# A nanobody against bacterial acylphosphatase

The target is a bacterial acylphosphatase.

Target sequence: MKERWRFLIEGSVQGVGFRNSCRRRALDLGLCGWVRNLKDGVVEIQAEGDELALNELRLWCERGPSAATVKRVLLSKIPVTGNDWFDVRT

Starting nanobody, numbered sequentially along the chain: QVQLVESGGGLVQAGGSLRLSCAASRRGLRVIVAAWFRQAPGKEREFVAKILARNDATTYGDSVKGRFTISRDNAEYLVYLQMDSLKPEDTAVYYCAAFARDLLRPGSPYRDYWGQGTQVTVSS

In silico complex, binder last:
């Protein structure tokens, strides 16, 4: 069953390869969606796919890439949109 | 640089079939996911199908479910698209895409590879 989750990643998470690493992990898990930097230093992810894969992405987001310091992951469920690839968005 | 090359496009009558193939210009590409997209004139690119390298799990766009089949061959071709019961609405340029890493270039990152596209035209 397909779900879409919105993640807000707080911490020292921009400029550390977070977006590219997230995209690689998401595509390996078969997820679609996108990742982007927000103005306030937050990284926003919207990922769509199966719940087990979404949970694996969530667990990865708690650590991030080695250069990141993840302080908090805020998660909400949102309606599916039918994205079919995973992109880095500006 | 590795390039993806599509083949098998052409002109076919409605109700007919075509099989598209996508090959990398050389070996050494470690693929995470491969996909087919299509674009008709004046329209946005549309997802057609994808297949995960890890477990061969497939996903199809709603407009092609039950008519198209994506598959992989680890030998010569990266990915195939079998298109059956073709309709004029399937007329488009079809693009092969892969998220992959070039293992023969040290330090290369994972990135997207796109083919140049192959024209499929379905006449009524």

All structures and binding effects here are computed estimates that only experiments could confirm.

## CDR3 and CDR1 along the target helix

The first design, F99Y/Y110W, is predicted to strengthen the association relative to the starting nanobody. Both swaps are in CDR3. The binder's Phe99 lies against Arg23, Arg24 and Leu27 of a target helix, and against Trp85 in a target loop. Tyr99 keeps the helix contacts, though here it loses Trp85. The binder's Trp110 rests on the target's Arg24, as Tyr110 did. Aromatic rings often pair well with arginine, and the larger indole may cover it better, but this design cannot divide the credit between the swaps. It becomes the parent, on which further swaps are made.

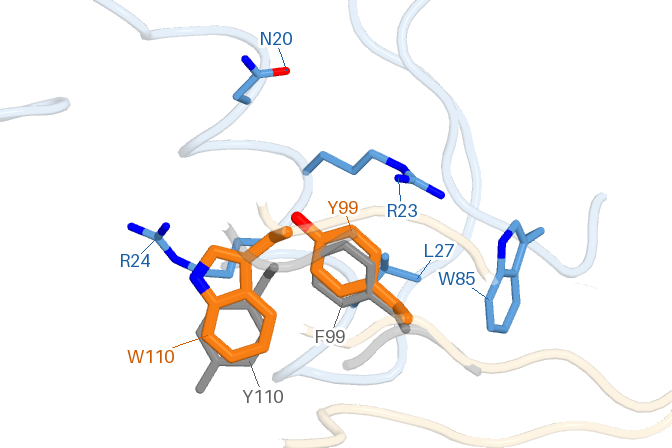
F99Y/Y110W beside the target's Arg23, Arg24, Leu27 and Trp85, with old side chains in gray, new ones in orange and target residues in blue. Only one of the repeated predictions is pictured each time, with dashes for its possible hydrogen bonds; the text counts only contacts that most of the models share.

One would expect I32T/W110F to bind more weakly than the parent. In CDR1, Ile32 reaches the target's Arg24, Leu27 and Asp28, whereas the smaller, more polar threonine meets only Asp28. Phe110 still lies on the target's Arg24, but with a smaller ring. The binder's Arg54 also loses a salt bridge to the target's Asp28. Any of these losses could contribute, and neither swap is kept.

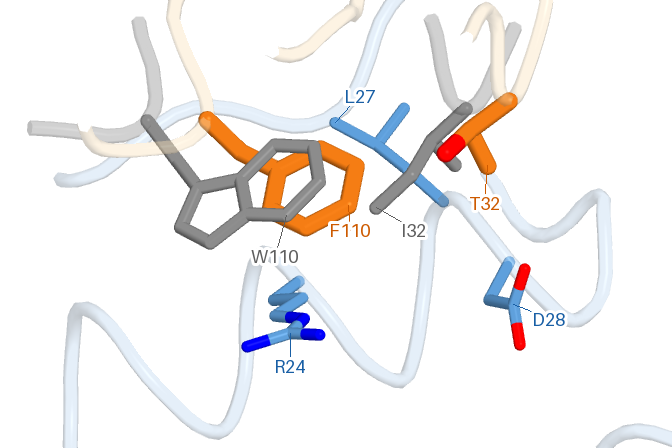
I32T/W110F with the target's Arg24, Leu27 and Asp28.

For the binder carrying I32L, the modelled association is favored over the parent's. Leucine only grazes the target's Arg24 and Asp28, where isoleucine sat firmly against both and against Leu27, so the contacts do not explain the gain. Leucine is just as hydrophobic but branches farther from the backbone, which may suit the shape of CDR1. Leu32 is carried forward.

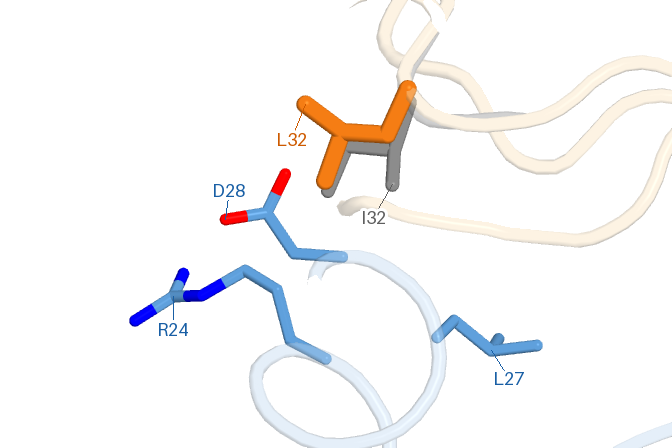
I32L with the target's Arg24, Leu27 and Asp28.

## Around the target's Arg23, Asp28 and Trp85

R54T/Y99E is predicted to weaken the association greatly. In the parent, Arg54 of CDR2 hydrogen-bonds to the backbone of the target's Asp28, and Tyr99 covers the target's Arg23, Arg24 and Leu27. The variant cannot be placed reliably on the target, so its new contacts are unknown. Threonine probably lacks arginine's reach. Glutamate might look attractive near arginines, but it gives up a ring and puts a charge beside the target's hydrophobic Leu27. The parent stays.

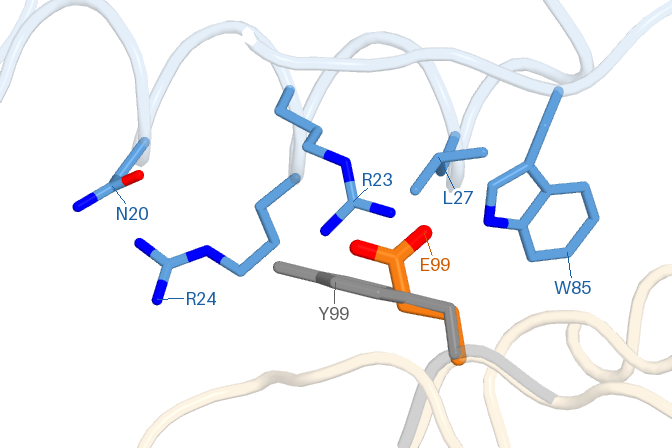
Y99E laid onto the parent's pose, with the target's Arg23, Arg24, Leu27 and Trp85.

The L32M/D112Y variant would be expected to bind far more weakly than the parent, and is set aside. Leu32 makes only light contact with the target's Arg24 and Asp28, but Asp112 in CDR3 is heavily engaged. It forms a salt bridge with the target's Arg23, and both hydrogen-bonds to and rests against the target's Trp85. No dependable binding arrangement emerges for the variant. Losing the aspartate's charge is a plausible cause, although methionine's part cannot be separated out.

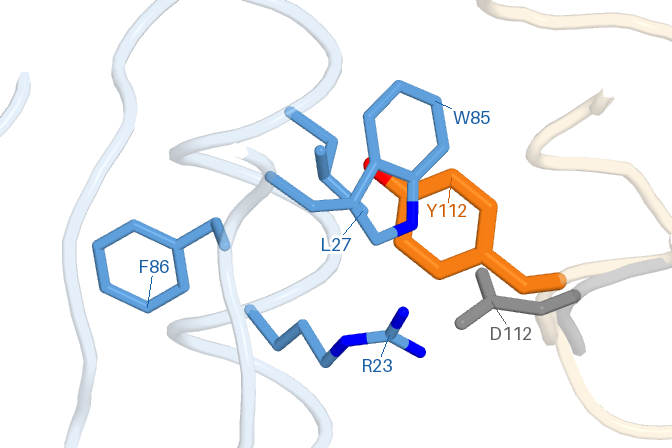
D112Y laid onto the parent's pose, with the target's Arg23, Leu27, Trp85 and Phe86.

With D112V alone, the computed association is strongly disfavored, and the binder again finds no well-defined position. The binder's Asp112 sits near the target's Asp87, so removing its charge might have relieved some repulsion. But valine can neither pair with the target's Arg23 nor hydrogen-bond to Trp85 through its side chain, and those interactions appear to matter more. Asp112 is retained.

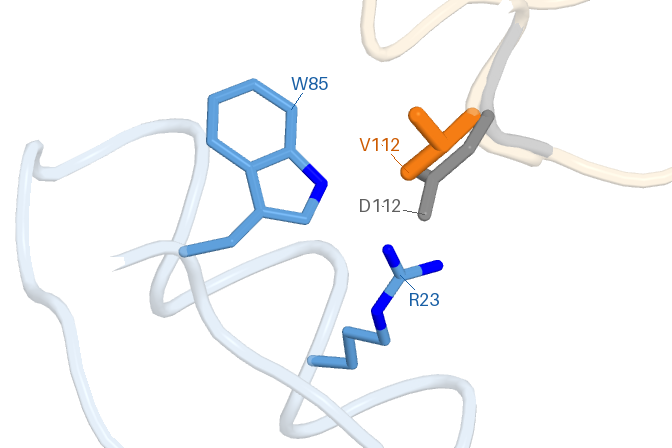
D112V laid onto the parent's pose, with the target's Arg23 and Trp85.

Reverting with Y99F weakens the predicted association. Phenylalanine meets the same target residues as tyrosine, namely Arg23, Arg24 and Leu27, but the binder's Asp112 no longer rests against the target's Trp85. Since the side chains differ only by a hydroxyl, that group may help settle CDR3 in this partly polar site. The comparison supports Tyr99 in its own right, and it stays.

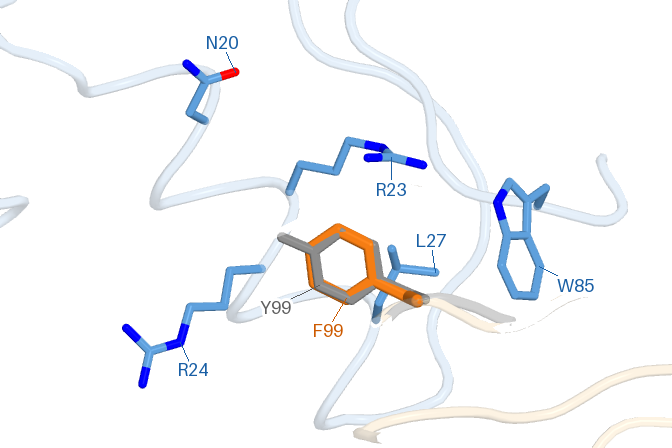
Y99F with the target's Asn20, Arg23, Arg24, Leu27 and Trp85.

One would expect W110D/D112M to bind much less tightly than the parent. The swaps remove the indole lying on the target's Arg24 and the carboxylate that engages its Arg23 and Trp85, and the variant has no trustworthy placement. CDR3 keeps its net charge, which suggests that an acid somewhere in the loop cannot make up for losing these particular contacts. The design is dropped.

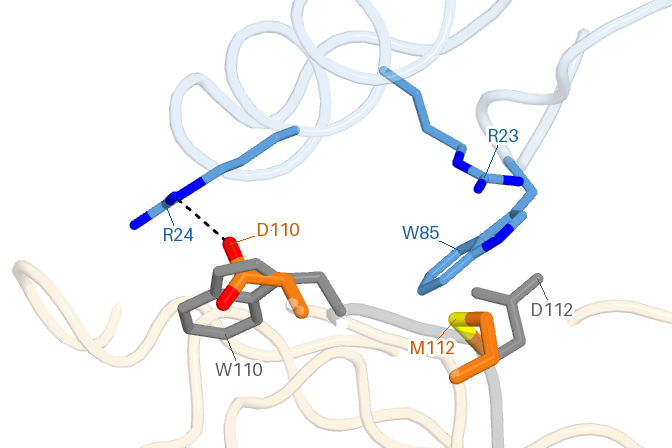
W110D/D112M with the target's Arg23, Arg24 and Trp85.

For L32V/Y99F, the modelled association is heavily disfavored relative to the parent. Phe99 keeps tyrosine's contacts with the target's Arg23, Arg24 and Leu27. Val32 settles against the target's Asp28 but gives up leucine's light touch on Arg24. Y99F alone cost less, so valine probably adds to the loss. Like threonine, it is short and branched next to the backbone, and it misses the target's Arg24. The parent is unchanged.

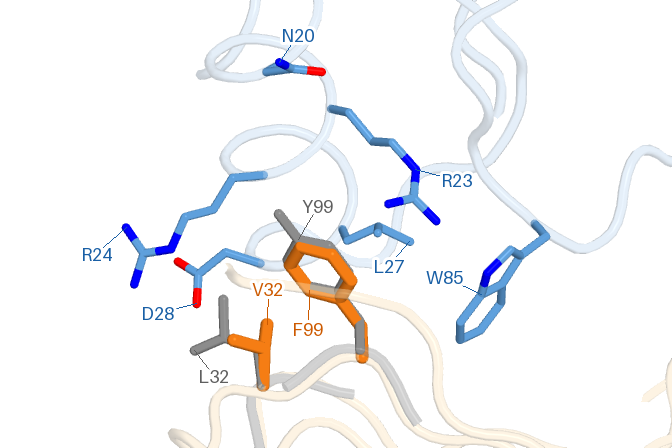
L32V/Y99F with the target's Arg23, Arg24, Leu27, Asp28 and Trp85.

D112P is predicted to weaken the association sharply, and is discarded. The binder's new position is too uncertain to read contacts from. Proline constrains the backbone, but that need not be the explanation, because valine fares badly here too. What both lack is the carboxylate that serves the target's Arg23 and Trp85.

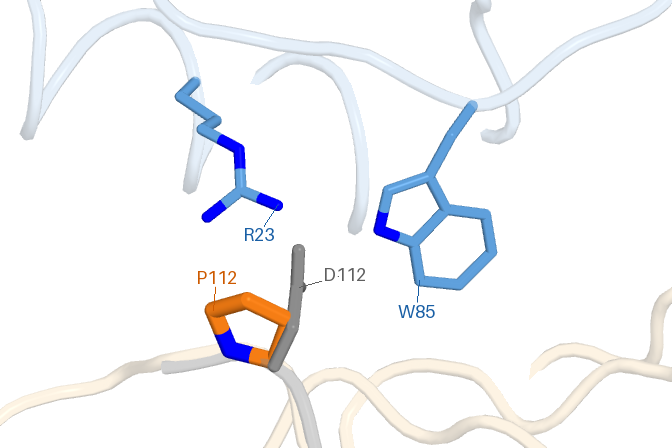
D112P laid onto the parent's pose, with the target's Arg23 and Trp85.

Compared with the parent, V33M/D112V should bind far more weakly, by the computed estimate. Val33 in CDR1 normally nestles against the target's Leu27 and Trp85, while Asp112 holds the target's Arg23 and Trp85. The variant yields no reliable complex and is not kept. Because D112V already causes a large loss alone, we learn only that methionine at 33 does not rescue it.

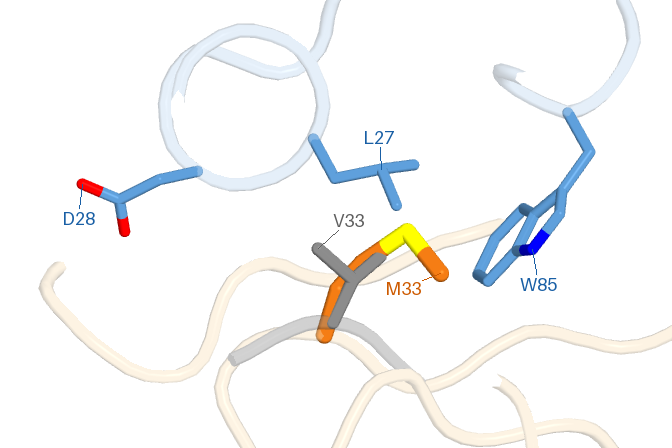
V33M laid onto the parent's pose, with the target's Leu27, Asp28 and Trp85.

The predicted association of L32I/Y99S falls far below the parent's, with no settled arrangement on the target. Isoleucine was workable at binder position 32 earlier, though less favored than leucine. Suspicion therefore falls mainly on Ser99, which keeps a hydroxyl but has no ring to span the target's Arg23, Arg24 and Leu27. Leu32 and Tyr99 both remain.

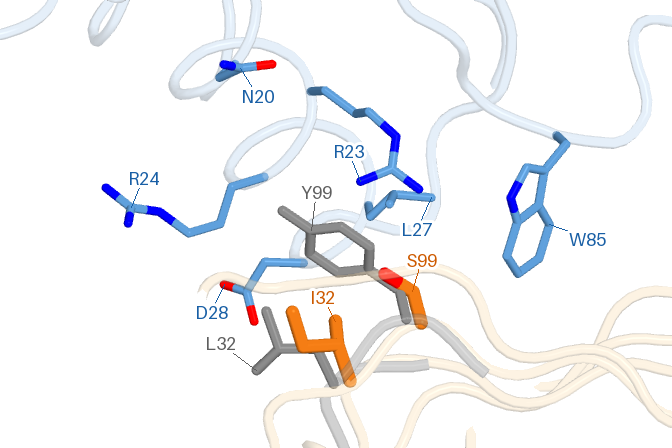
L32I/Y99S with the target's Arg23, Arg24, Leu27, Asp28 and Trp85.

R54V greatly weakens the modelled association and leaves the binder's placement unresolved. The binder's Arg54 hydrogen-bonds to the backbone of the target's Asp28, near the end of the helix, where exposed carbonyls welcome a positively charged donor. Valine offers no charge, no side-chain donor and little reach. This single swap shows that losing Arg54 is costly by itself, so the arginine is kept.

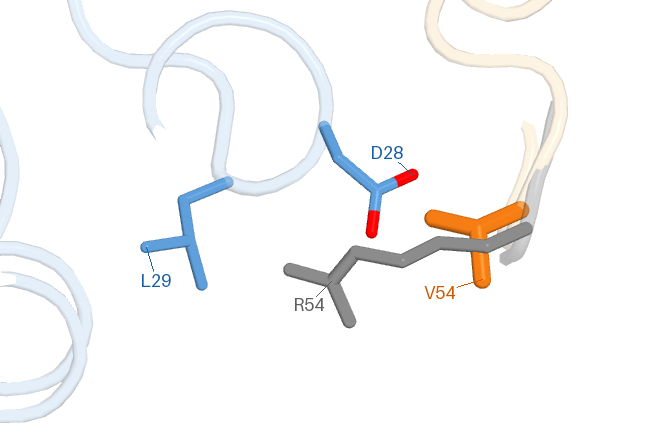
R54V with the target's Asp28 and Leu29.

One would expect Y99R to bind far less tightly than the parent, and it is not adopted. Tyrosine's ring lies across the target's Arg23, Arg24 and Leu27, while the arginine variant has no dependable geometry. Repulsion from the target's arginines could contribute. Yet variants with glutamate or serine here also fare badly, albeit alongside other swaps, so the missing ring is the simplest shared explanation.

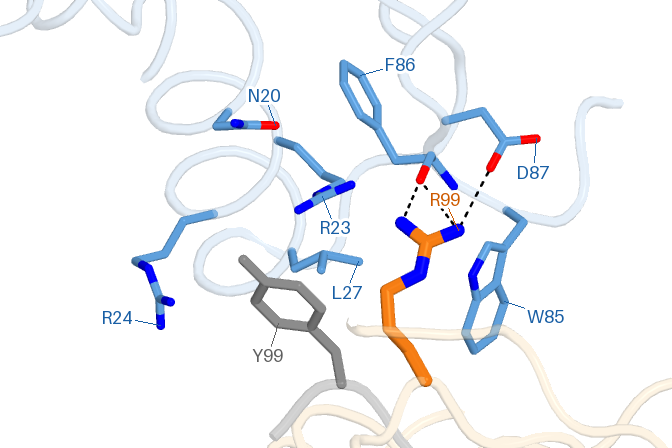
Y99R with the target's Arg23, Arg24, Leu27, Trp85 and Asp87.

## CDR2, CDR3 and the target loop at Gly30

For the binder carrying T59H/R111K, the computed association is favored over the parent's. In CDR2, Thr59 brushes the target's Asn83, whereas His59 brushes its Gly30. In CDR3, neither Arg111 nor Lys111 makes lasting contact with the target. Elsewhere, the binder's Leu32 now sits firmly against the target's Arg24. The benefit may be indirect, through a small shift in how the loops sit, and neither swap can be credited alone. This design becomes the parent.

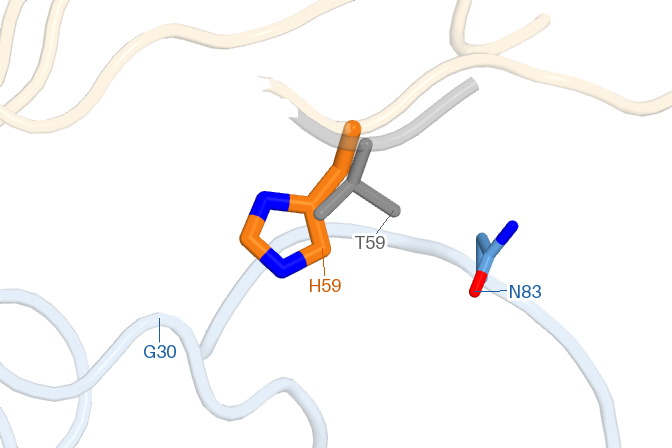
T59H with the target's Gly30 and Asn83.

Relative to that parent, L52S/A98M is predicted to weaken the association greatly. Leu52 in CDR2 lies against the target's Gly30, where the absence of a side chain lets a hydrophobic group approach the backbone. Ser52 loses this contact and only skims the target's Asp28. In CDR3, Ala98 lightly touches the target's Trp85, but the longer Met98 makes no steady target contact. The binder's Leu32 gains contact with the target's Asp28, evidently without compensating. Either lost cover over Gly30 or crowding by methionine could be responsible, and neither swap is kept.

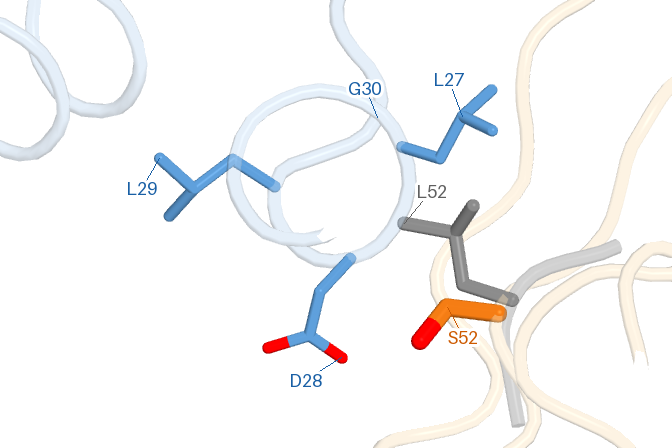
L52S with the target's Leu27, Asp28, Leu29 and Gly30.

## The interface as a whole

The best design carries I32L/T59H/F99Y/Y110W/R111K. It is predicted to bind far better than the starting nanobody, with moderate confidence in the modelled interface.

Final sequence: QVQLVESGGGLVQAGGSLRLSCAASRRGLRVLVAAWFRQAPGKEREFVAKILARNDATHYGDSVKGRFTISRDNAEYLVYLQMDSLKPEDTAVYYCAAYARDLLRPGSPWKDYWGQGTQVTVSS

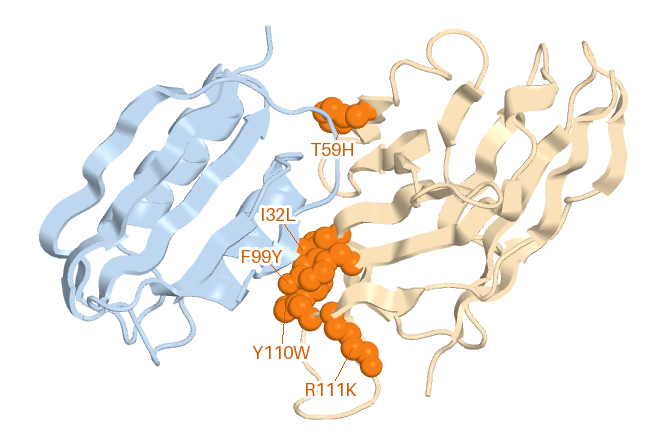
The final complex, with the target in pale blue, the binder in pale orange and side chains that differ from the start as orange spheres.

The predictions favor a binder that covers the target helix from Arg23 to Asp28 and surrounds the target's Trp85. The clearest requirements are binder positions 112, 54 and 99. Aspartate at 112 engages the target's Arg23 and Trp85, and is favored despite the nearby Asp87. Arginine at 54 supplies a hydrogen bond and a salt bridge to the target's Asp28. Position 99 wants an aromatic ring, preferably tyrosine, which in the final model touches the target's Arg23, Arg24, Leu27 and Trp85.

Over the target's Arg24, the predictions favor leucine at binder position 32 and, less certainly, tryptophan at 110. His59 and Lys111 are supported only as a pair. The binder's Val33, Ala35 and Phe37 form a hydrophobic surface for the target's Trp85, and its Phe47 meets the target's Asp84. The binder's Lys50 and Leu52 cover the target's Gly30, with the lysine hydrogen-bonding to its backbone. None of these supporting positions was varied alone.

The predictions argue against removing the charge at binder position 54 or 112, giving up the ring at 99, or placing a short, branched side chain at 32.